Researcher: Which surface of the target does this binder cover?

Modeller: It covers a patch where helices, beta strands and loops meet, with aromatic and aliphatic side chains among polar and charged ones. The target is the ribonuclease P protein component from Nitrosomonadales, and the binder is a helical minibinder of 63 residues. All structures and binding effects here are computed predictions, not experimental measurements.

Researcher: The target sequence is: MQTLVMLKKTDEFSSVFSFRKRISSHFFVVHYRPSLSPSMRVGFVVAKKVAKHAVERNYMRRVLREVCRHGLTVSLTADVVIQVQKKFIKQDFSQVNQELNVILNKIQKKLNGE

The starting binder, our first lead, is: NEEEVMELFQEVFVAFANFQRESDDEKKKAEIMRRFMAVVEGMEAGEDGLKILSELLAYVRSQ

A model of the two together, with the target as the first chain:
């Protein structure tokens, strides 16, 4: 189980975005940069364009927290902003988990110079 | 309040990130990046986050 460190402040999110690195999938655009700390830090962006009701957006944030705490097969020293670009529901969990693991593995390789 | 500011920031972030990804107009992209960073600096300096984020969102959406 990975201890989850959250990005909290707007300048932390902005710092990740200004690095201009991203990888896209069906559900996500994941922005990243080398970490300024010894651990992975993660932020979630779920805008109203994706899901108009707050309960839907909060559901997606809870799923993302669960995947990041328990479902990841890779750990990396990066600041990561996970932007949801398409609404996902309970039946999508396997694909959500798979997509994030693929993306984070790619990020790990890129940051390690591979 | 802080919750409202953060929710509006997420809307701005998405509009901004989408514009930066989708636009071919490097001059507009540079201007929007400059405005985005200025808003972040203003919020750190204690400016009214709801006001300046709302203004930025309207600007990005109009481009």
């Amino acid at each position: 189980m990975q201890t989850l460190v959250m990005l909290k402040k707007t300048d932390e999110f902005s710092s990740v975005f200004s690095f201009r690195k991203r990888i896209s999938s069906h559900f996500f655009v994941v922005h990243y940069r080398p970490s300024l700390s010894p651990s992975m830090r993660v932020g979630f962006v779920v805008a109203k364009k994706v899901a108009k009701h707050a309960v839907e957006r909060n559901y997606m944030r809870r799923v993302l927290r669960e995947v990041c705490r328990h479902g990841l097969t890779v750990s990396l020293t990066a600041d990561v902003v996970i932007q949801v670009q398409k609404k996902f529901i309970k039946q999508d969990f396997s694909q959500v988990n798979q997509e994030l693991n693929v993306i984070l593995n790619k990020i790990q390789k890129k940051l390690n110079g591979e | 309040n802080e919750e409202e500011v953060m929710e509006l920031f997420q809307e701005v972030f998405v509009a901004f990130a989408n514009f930066q990804r989708e636009s071919d107009d490097e001059k507009k992209k540079a201007e929007i990046m400059r405005r985005f960073m200025a808003v972040v600096e203003g919020m750190e300096a204690g400016e009214d986050g709801l006001k300046i984020l709302s203004e930025l969102l309207a600007y990005v959406r109009s481009q």

What does M6T do in the binder's first helix?

Modeller: It scores below the start. Binder M6 rests against target T10, whereas the threonine design has no reliably predicted pose. A short, polar side chain may be a poor substitute for methionine's nonpolar reach, but there are no new contacts to check that against. M6 stays.

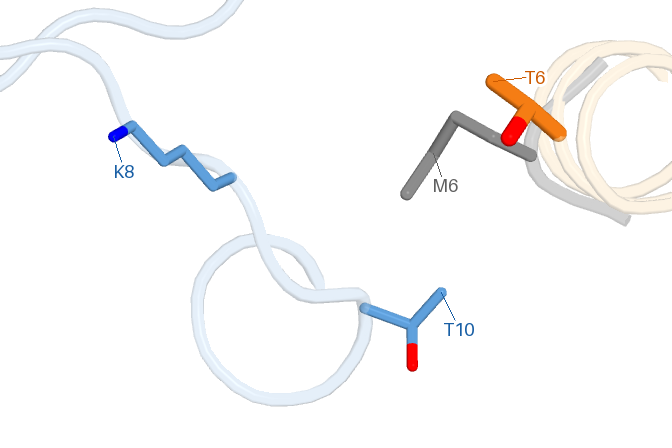
Binder mutation M6T near target K8 and T10, with the old side chain gray, the new one orange and target residues blue. Dashes in these pictures mark polar contacts in a single prediction; the discussion ignores those that don't recur across predictions.

Researcher: And M33E, in the second helix?

Modeller: Predicted binding is essentially unchanged. Binder M33 lies against target F17, while the glutamate forms a salt bridge with target R20. Elsewhere, binder M6 gains contact with target K9, and binder N18 hydrogen-bonds to target Q83. These gains may offset the lost hydrophobic packing. The mutation is not carried forward.

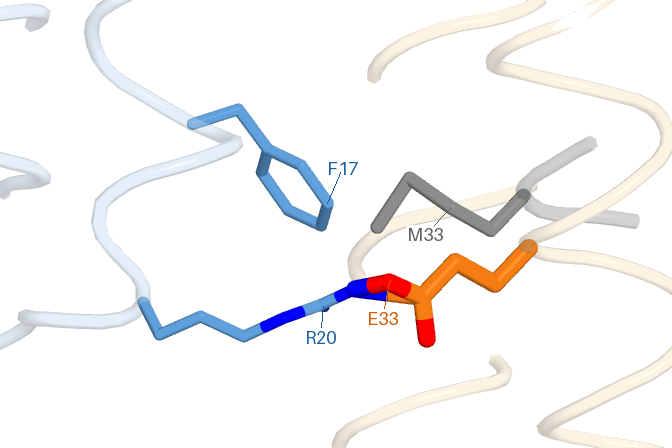
Binder mutation M33E with target F17 and R20.

Researcher: What about an aromatic ring at binder position 6, with M6Y?

Modeller: That is predicted to be harmful. Methionine's contact with target T10 gives way to a complex that cannot be placed with confidence. Since both threonine and tyrosine fall short, the site may prefer a slim, flexible, nonpolar chain. The start remains the current lead.

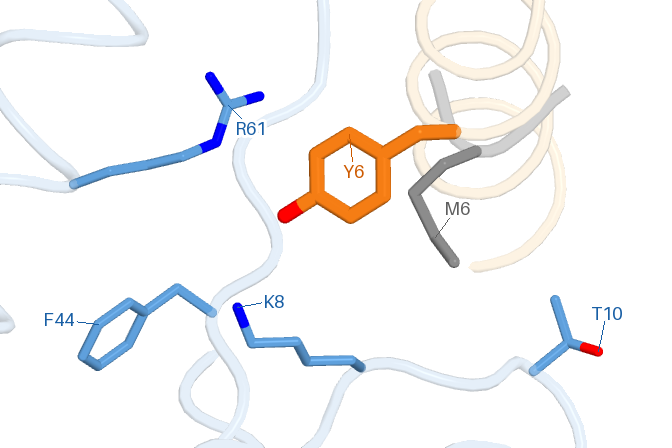
Binder mutation M6Y among target K8, T10, F44 and R61.

Researcher: How does V14Q fare in the first helix?

Modeller: It is predicted to be neutral. Binder V14 touches target A47 and Q83, and of these glutamine keeps only A47. The contact from binder M6 to target K9 appears again, as does the hydrogen bond from binder N18 to target Q83. The position seems to tolerate a polar side chain, but the current lead stands.

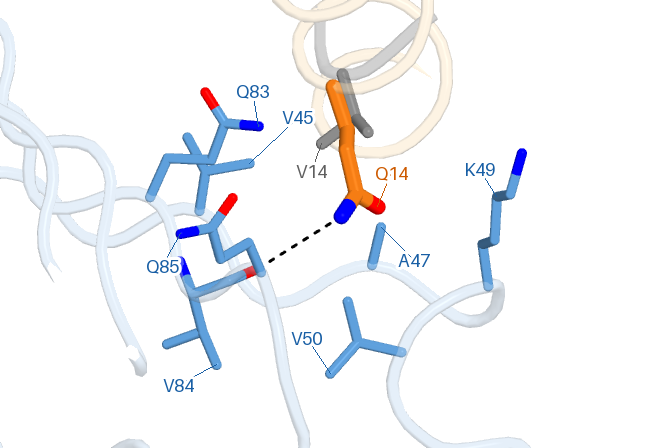
Binder mutation V14Q with nearby target residues, including V45, A47, Q83 and Q85.

Researcher: What happens with F9N, on the same helix?

Modeller: The modelled interaction gets weaker. The ring of binder F9 sits against target T10 and F13, and with asparagine no dependable pose emerges. A small amide probably cannot cover that helical surface as a large hydrophobic ring does. F9 is retained.

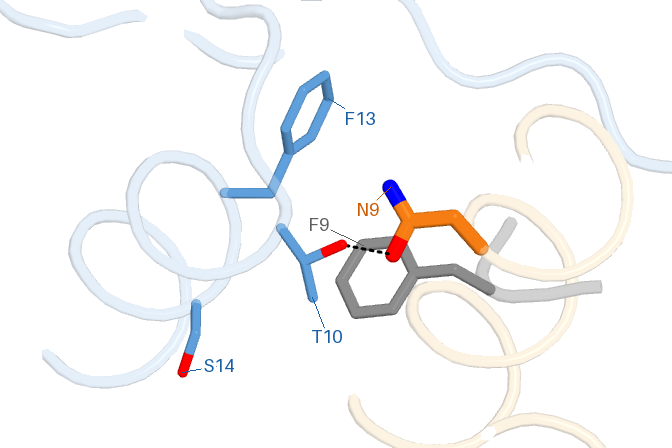
Binder mutation F9N beside target T10, F13 and S14.

Researcher: And M43I, in the second helix?

Modeller: Predicted binding is improved, and this design becomes the current lead. Binder M43 packs against target T10, while isoleucine only grazes it, so the contacts do not explain the gain. One possibility is that a compact, less flexible hydrophobic side chain fits the binder's own packing better.

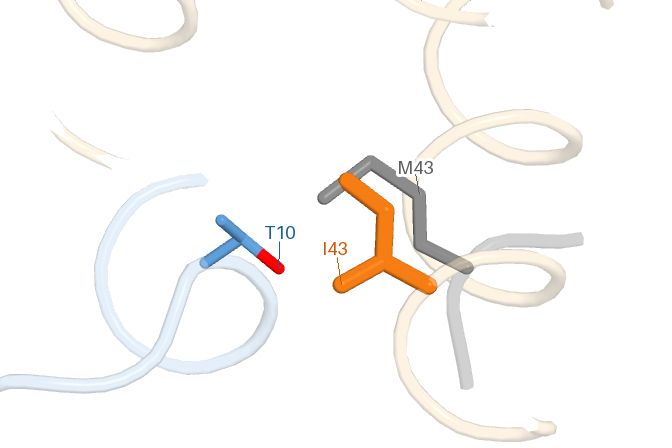
Binder mutation M43I next to target T10.

Researcher: With I43 in place, what does M37D do?

Modeller: It scores below the current lead and is dropped. Binder M37, in the second helix, leans on target S14, whereas aspartate makes only glancing contact with target S14 and S18. Binder F13 gains contact with target F13, but that apparently does not make up for replacing a long nonpolar chain with a short, charged one.

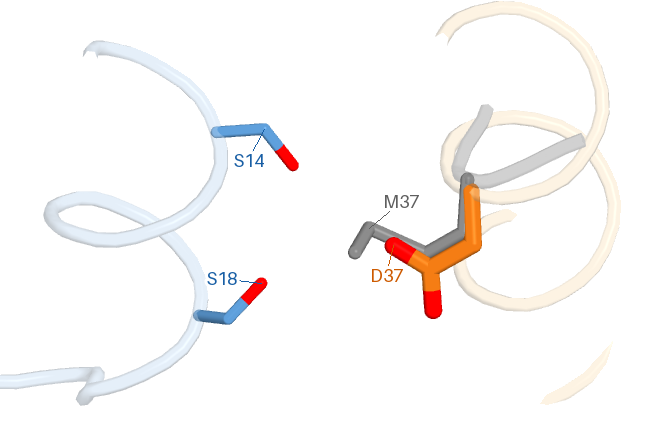
Binder mutation M37D with target S14 and S18.

Researcher: What comes of F13Y in the binder's first helix?

Modeller: Predicted binding is reduced. Both rings sit against target F17, H31, V45 and V81, so the contacts alone give no reason. The added hydroxyl may be costly to bury in this largely hydrophobic pocket, or may crowd it. The binder keeps phenylalanine.

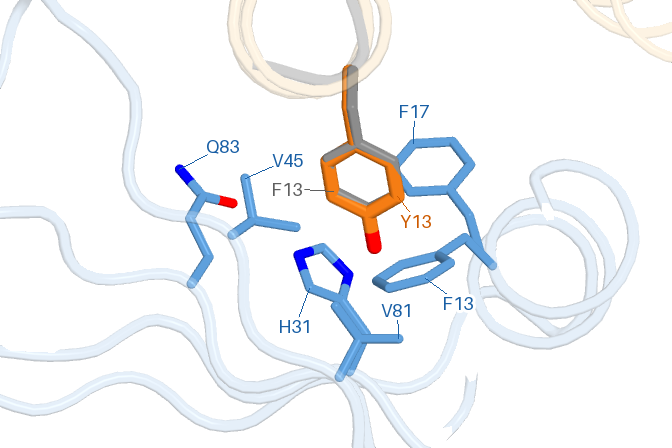
Binder mutation F13Y among target F13, F17, H31, V45, V81 and Q83.

Researcher: How about E11G, close by?

Modeller: It is predicted to be deleterious. Binder E11 lies along target loop residues A47 and K48 and hydrogen-bonds to the K48 backbone. Glycine loses that bond and scarcely reaches A47, although binder Q10 gains a hydrogen bond to the backbone of target F44. The lost loop contacts and glycine's tendency to destabilize helices could both contribute. E11 stays.

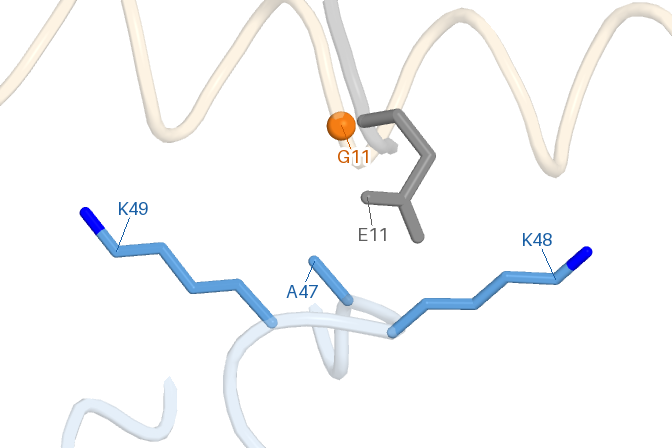
Binder mutation E11G alongside target A47, K48 and K49.

Researcher: What does V40I do in the second helix?

Modeller: It weakens the modelled interaction, so valine is kept. Either side chain contacts target T10, D11 and S14. Isoleucine's extra carbon finds no new partner, and my inference is that it crowds a space valine already fills.

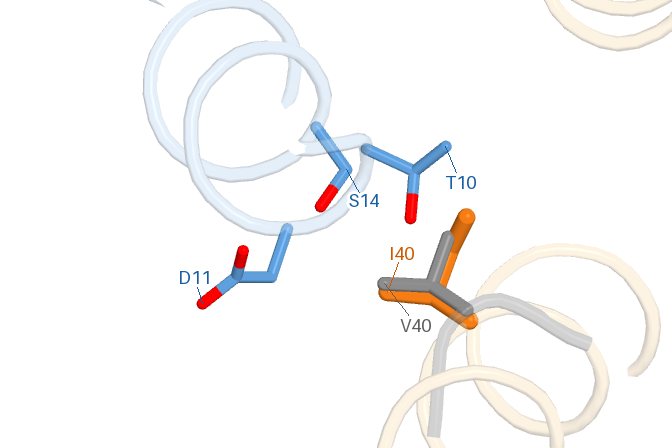
Binder mutation V40I facing target T10, D11 and S14.

Researcher: And I43Q, further along that helix?

Modeller: This design scores far below the current lead. Binder I43 only brushes target T10, yet with glutamine the binding pose becomes uncertain. Methionine and isoleucine both give a defined interface, which suggests that the position needs hydrophobic character, perhaps to support the binder's fold. I43 remains.

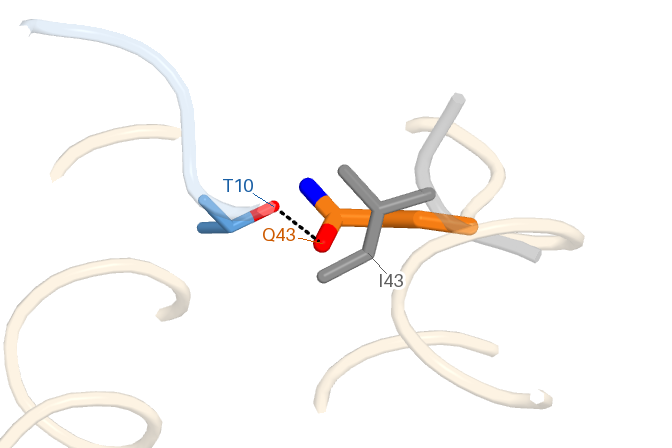
Binder mutation I43Q near target T10.

Researcher: How does M6Y behave now that the binder carries I43?

Modeller: Predicted binding is greatly reduced. In the current lead, binder M6 nestles against target F13. Tyrosine loses that contact and only skims target F44 and R61. The rigid ring seems unable to settle where methionine does, consistent with its earlier result, and the mutation is set aside.

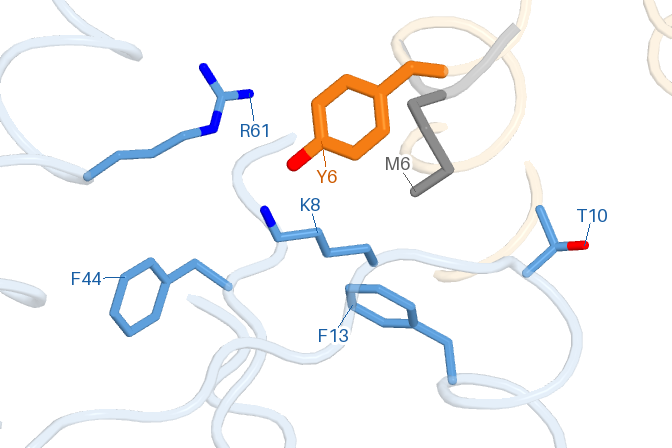
Binder mutation M6Y with target K8, T10, F13, F44 and R61.

Researcher: What about F13V in the binder?

Modeller: It is predicted to be very harmful. Binder F13 spans target F17, H31, V45 and V81, and the valine design yields no trustworthy pose. Valine is hydrophobic but probably too small to fill the pocket. Together with the tyrosine result, this points to a large ring without a polar tip, so phenylalanine stays.

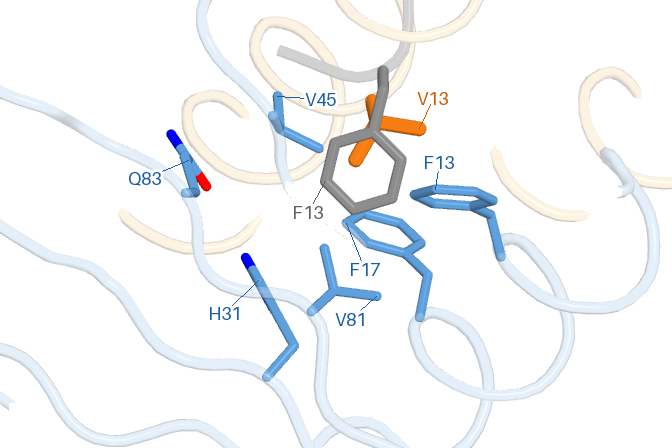
Binder mutation F13V amid target F13, F17, H31, V45, V81 and Q83.

Researcher: And V14S, at the neighbouring binder position?

Modeller: The modelled interaction gets much stronger, making M43I+V14S the current lead. Valine presses against target A47 and Q83, while serine only lightly touches those residues and target V45. Binder F13 gains contact with target F13, and binder N18 hydrogen-bonds to target Q83.

That hydrogen bond also appears with the neutral V14Q, so it is unlikely to be the whole explanation. Glutamine and serine are both polar, which leaves size as the likelier difference: a small side chain may let the first helix seat better on the target.

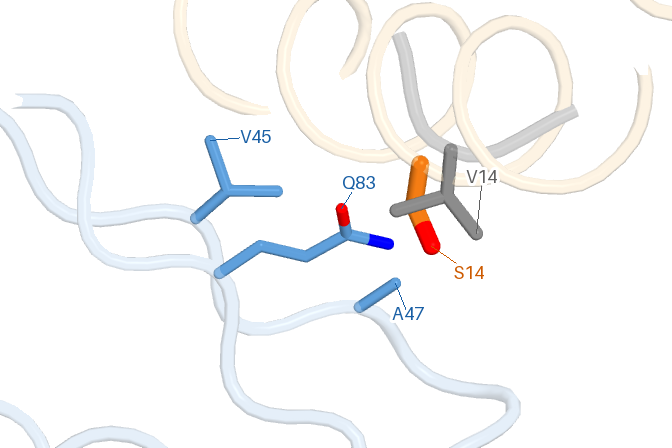
Binder mutation V14S beside target V45, A47 and Q83.

Researcher: What does E44Q do in the second helix of that design?

Modeller: It is predicted to be harmless, with no clear benefit. Binder E44 touches target D11, placing like charges close together. Glutamine keeps the contact and removes the charge, so the repulsion seems to cost little, perhaps because water screens it. The current lead keeps E44.

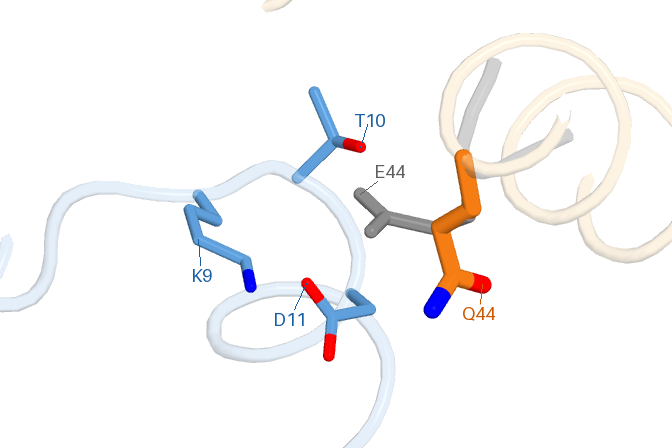
Binder mutation E44Q near target K9, T10 and D11.

Researcher: How does F16V fare in the first helix?

Modeller: It scores above the current lead and is carried forward. Valine, like phenylalanine, sits against target F17. Meanwhile binder M33 gains contact with target S18, and binder F36 with target F17. The smaller side chain may give the second helix room to approach while preserving the hydrophobic contact.

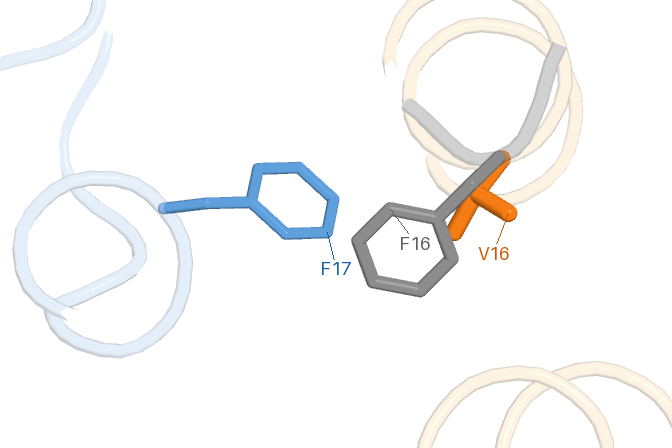
Binder mutation F16V next to target F17.

Researcher: Which design is best overall?

Modeller: M43I+V14S+F16V, which scores far above the start and has a confidently predicted interface. Its sequence is: NEEEVMELFQEVFSAVANFQRESDDEKKKAEIMRRFMAVVEGIEAGEDGLKILSELLAYVRSQ

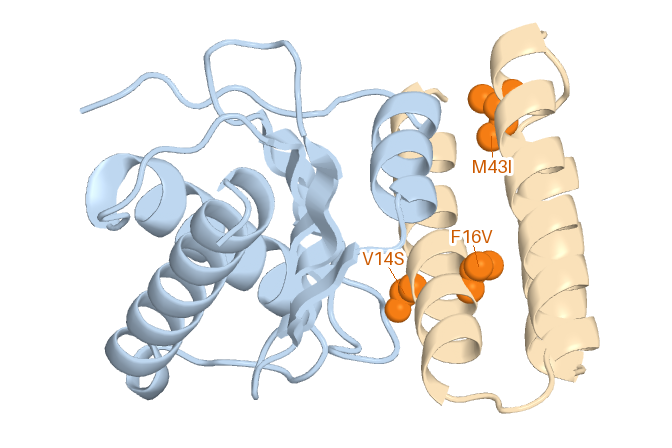
The whole final complex, with the target pale blue, the binder pale orange and the side chains from M43I+V14S+F16V as orange spheres.

Researcher: So what does this target want from a binder?

Modeller: The predictions favor a closely fitted hydrophobic centre. Binder position 13 does best with phenylalanine, in the pocket formed by target F13, F17, H31, V45 and V81. The binder's flexible M6 and aromatic F9 also cover target F13, while binder V16, A17, Q20, M33 and F36 surround target F17.

Polar contacts border that centre. Binder E11 and Q10 hydrogen-bond to the target backbone at K48 and V46, respectively. Binder Q10 also bonds to target R61, binder N18 bonds to target Q83, and binder E7 forms a salt bridge with target R57. Of these binder residues, only E11 is tested by mutation.

Modest size is favored at several binder positions: serine at 14 and valine at 16 and 40. Position 43 prefers isoleucine, and 37 prefers methionine to aspartate, while M33E and E44Q make little difference. The predictions argue against threonine or tyrosine at 6, polar amides at 9 or 43, a hydroxyl or a small side chain at 13, glycine at 11 and extra bulk at 40.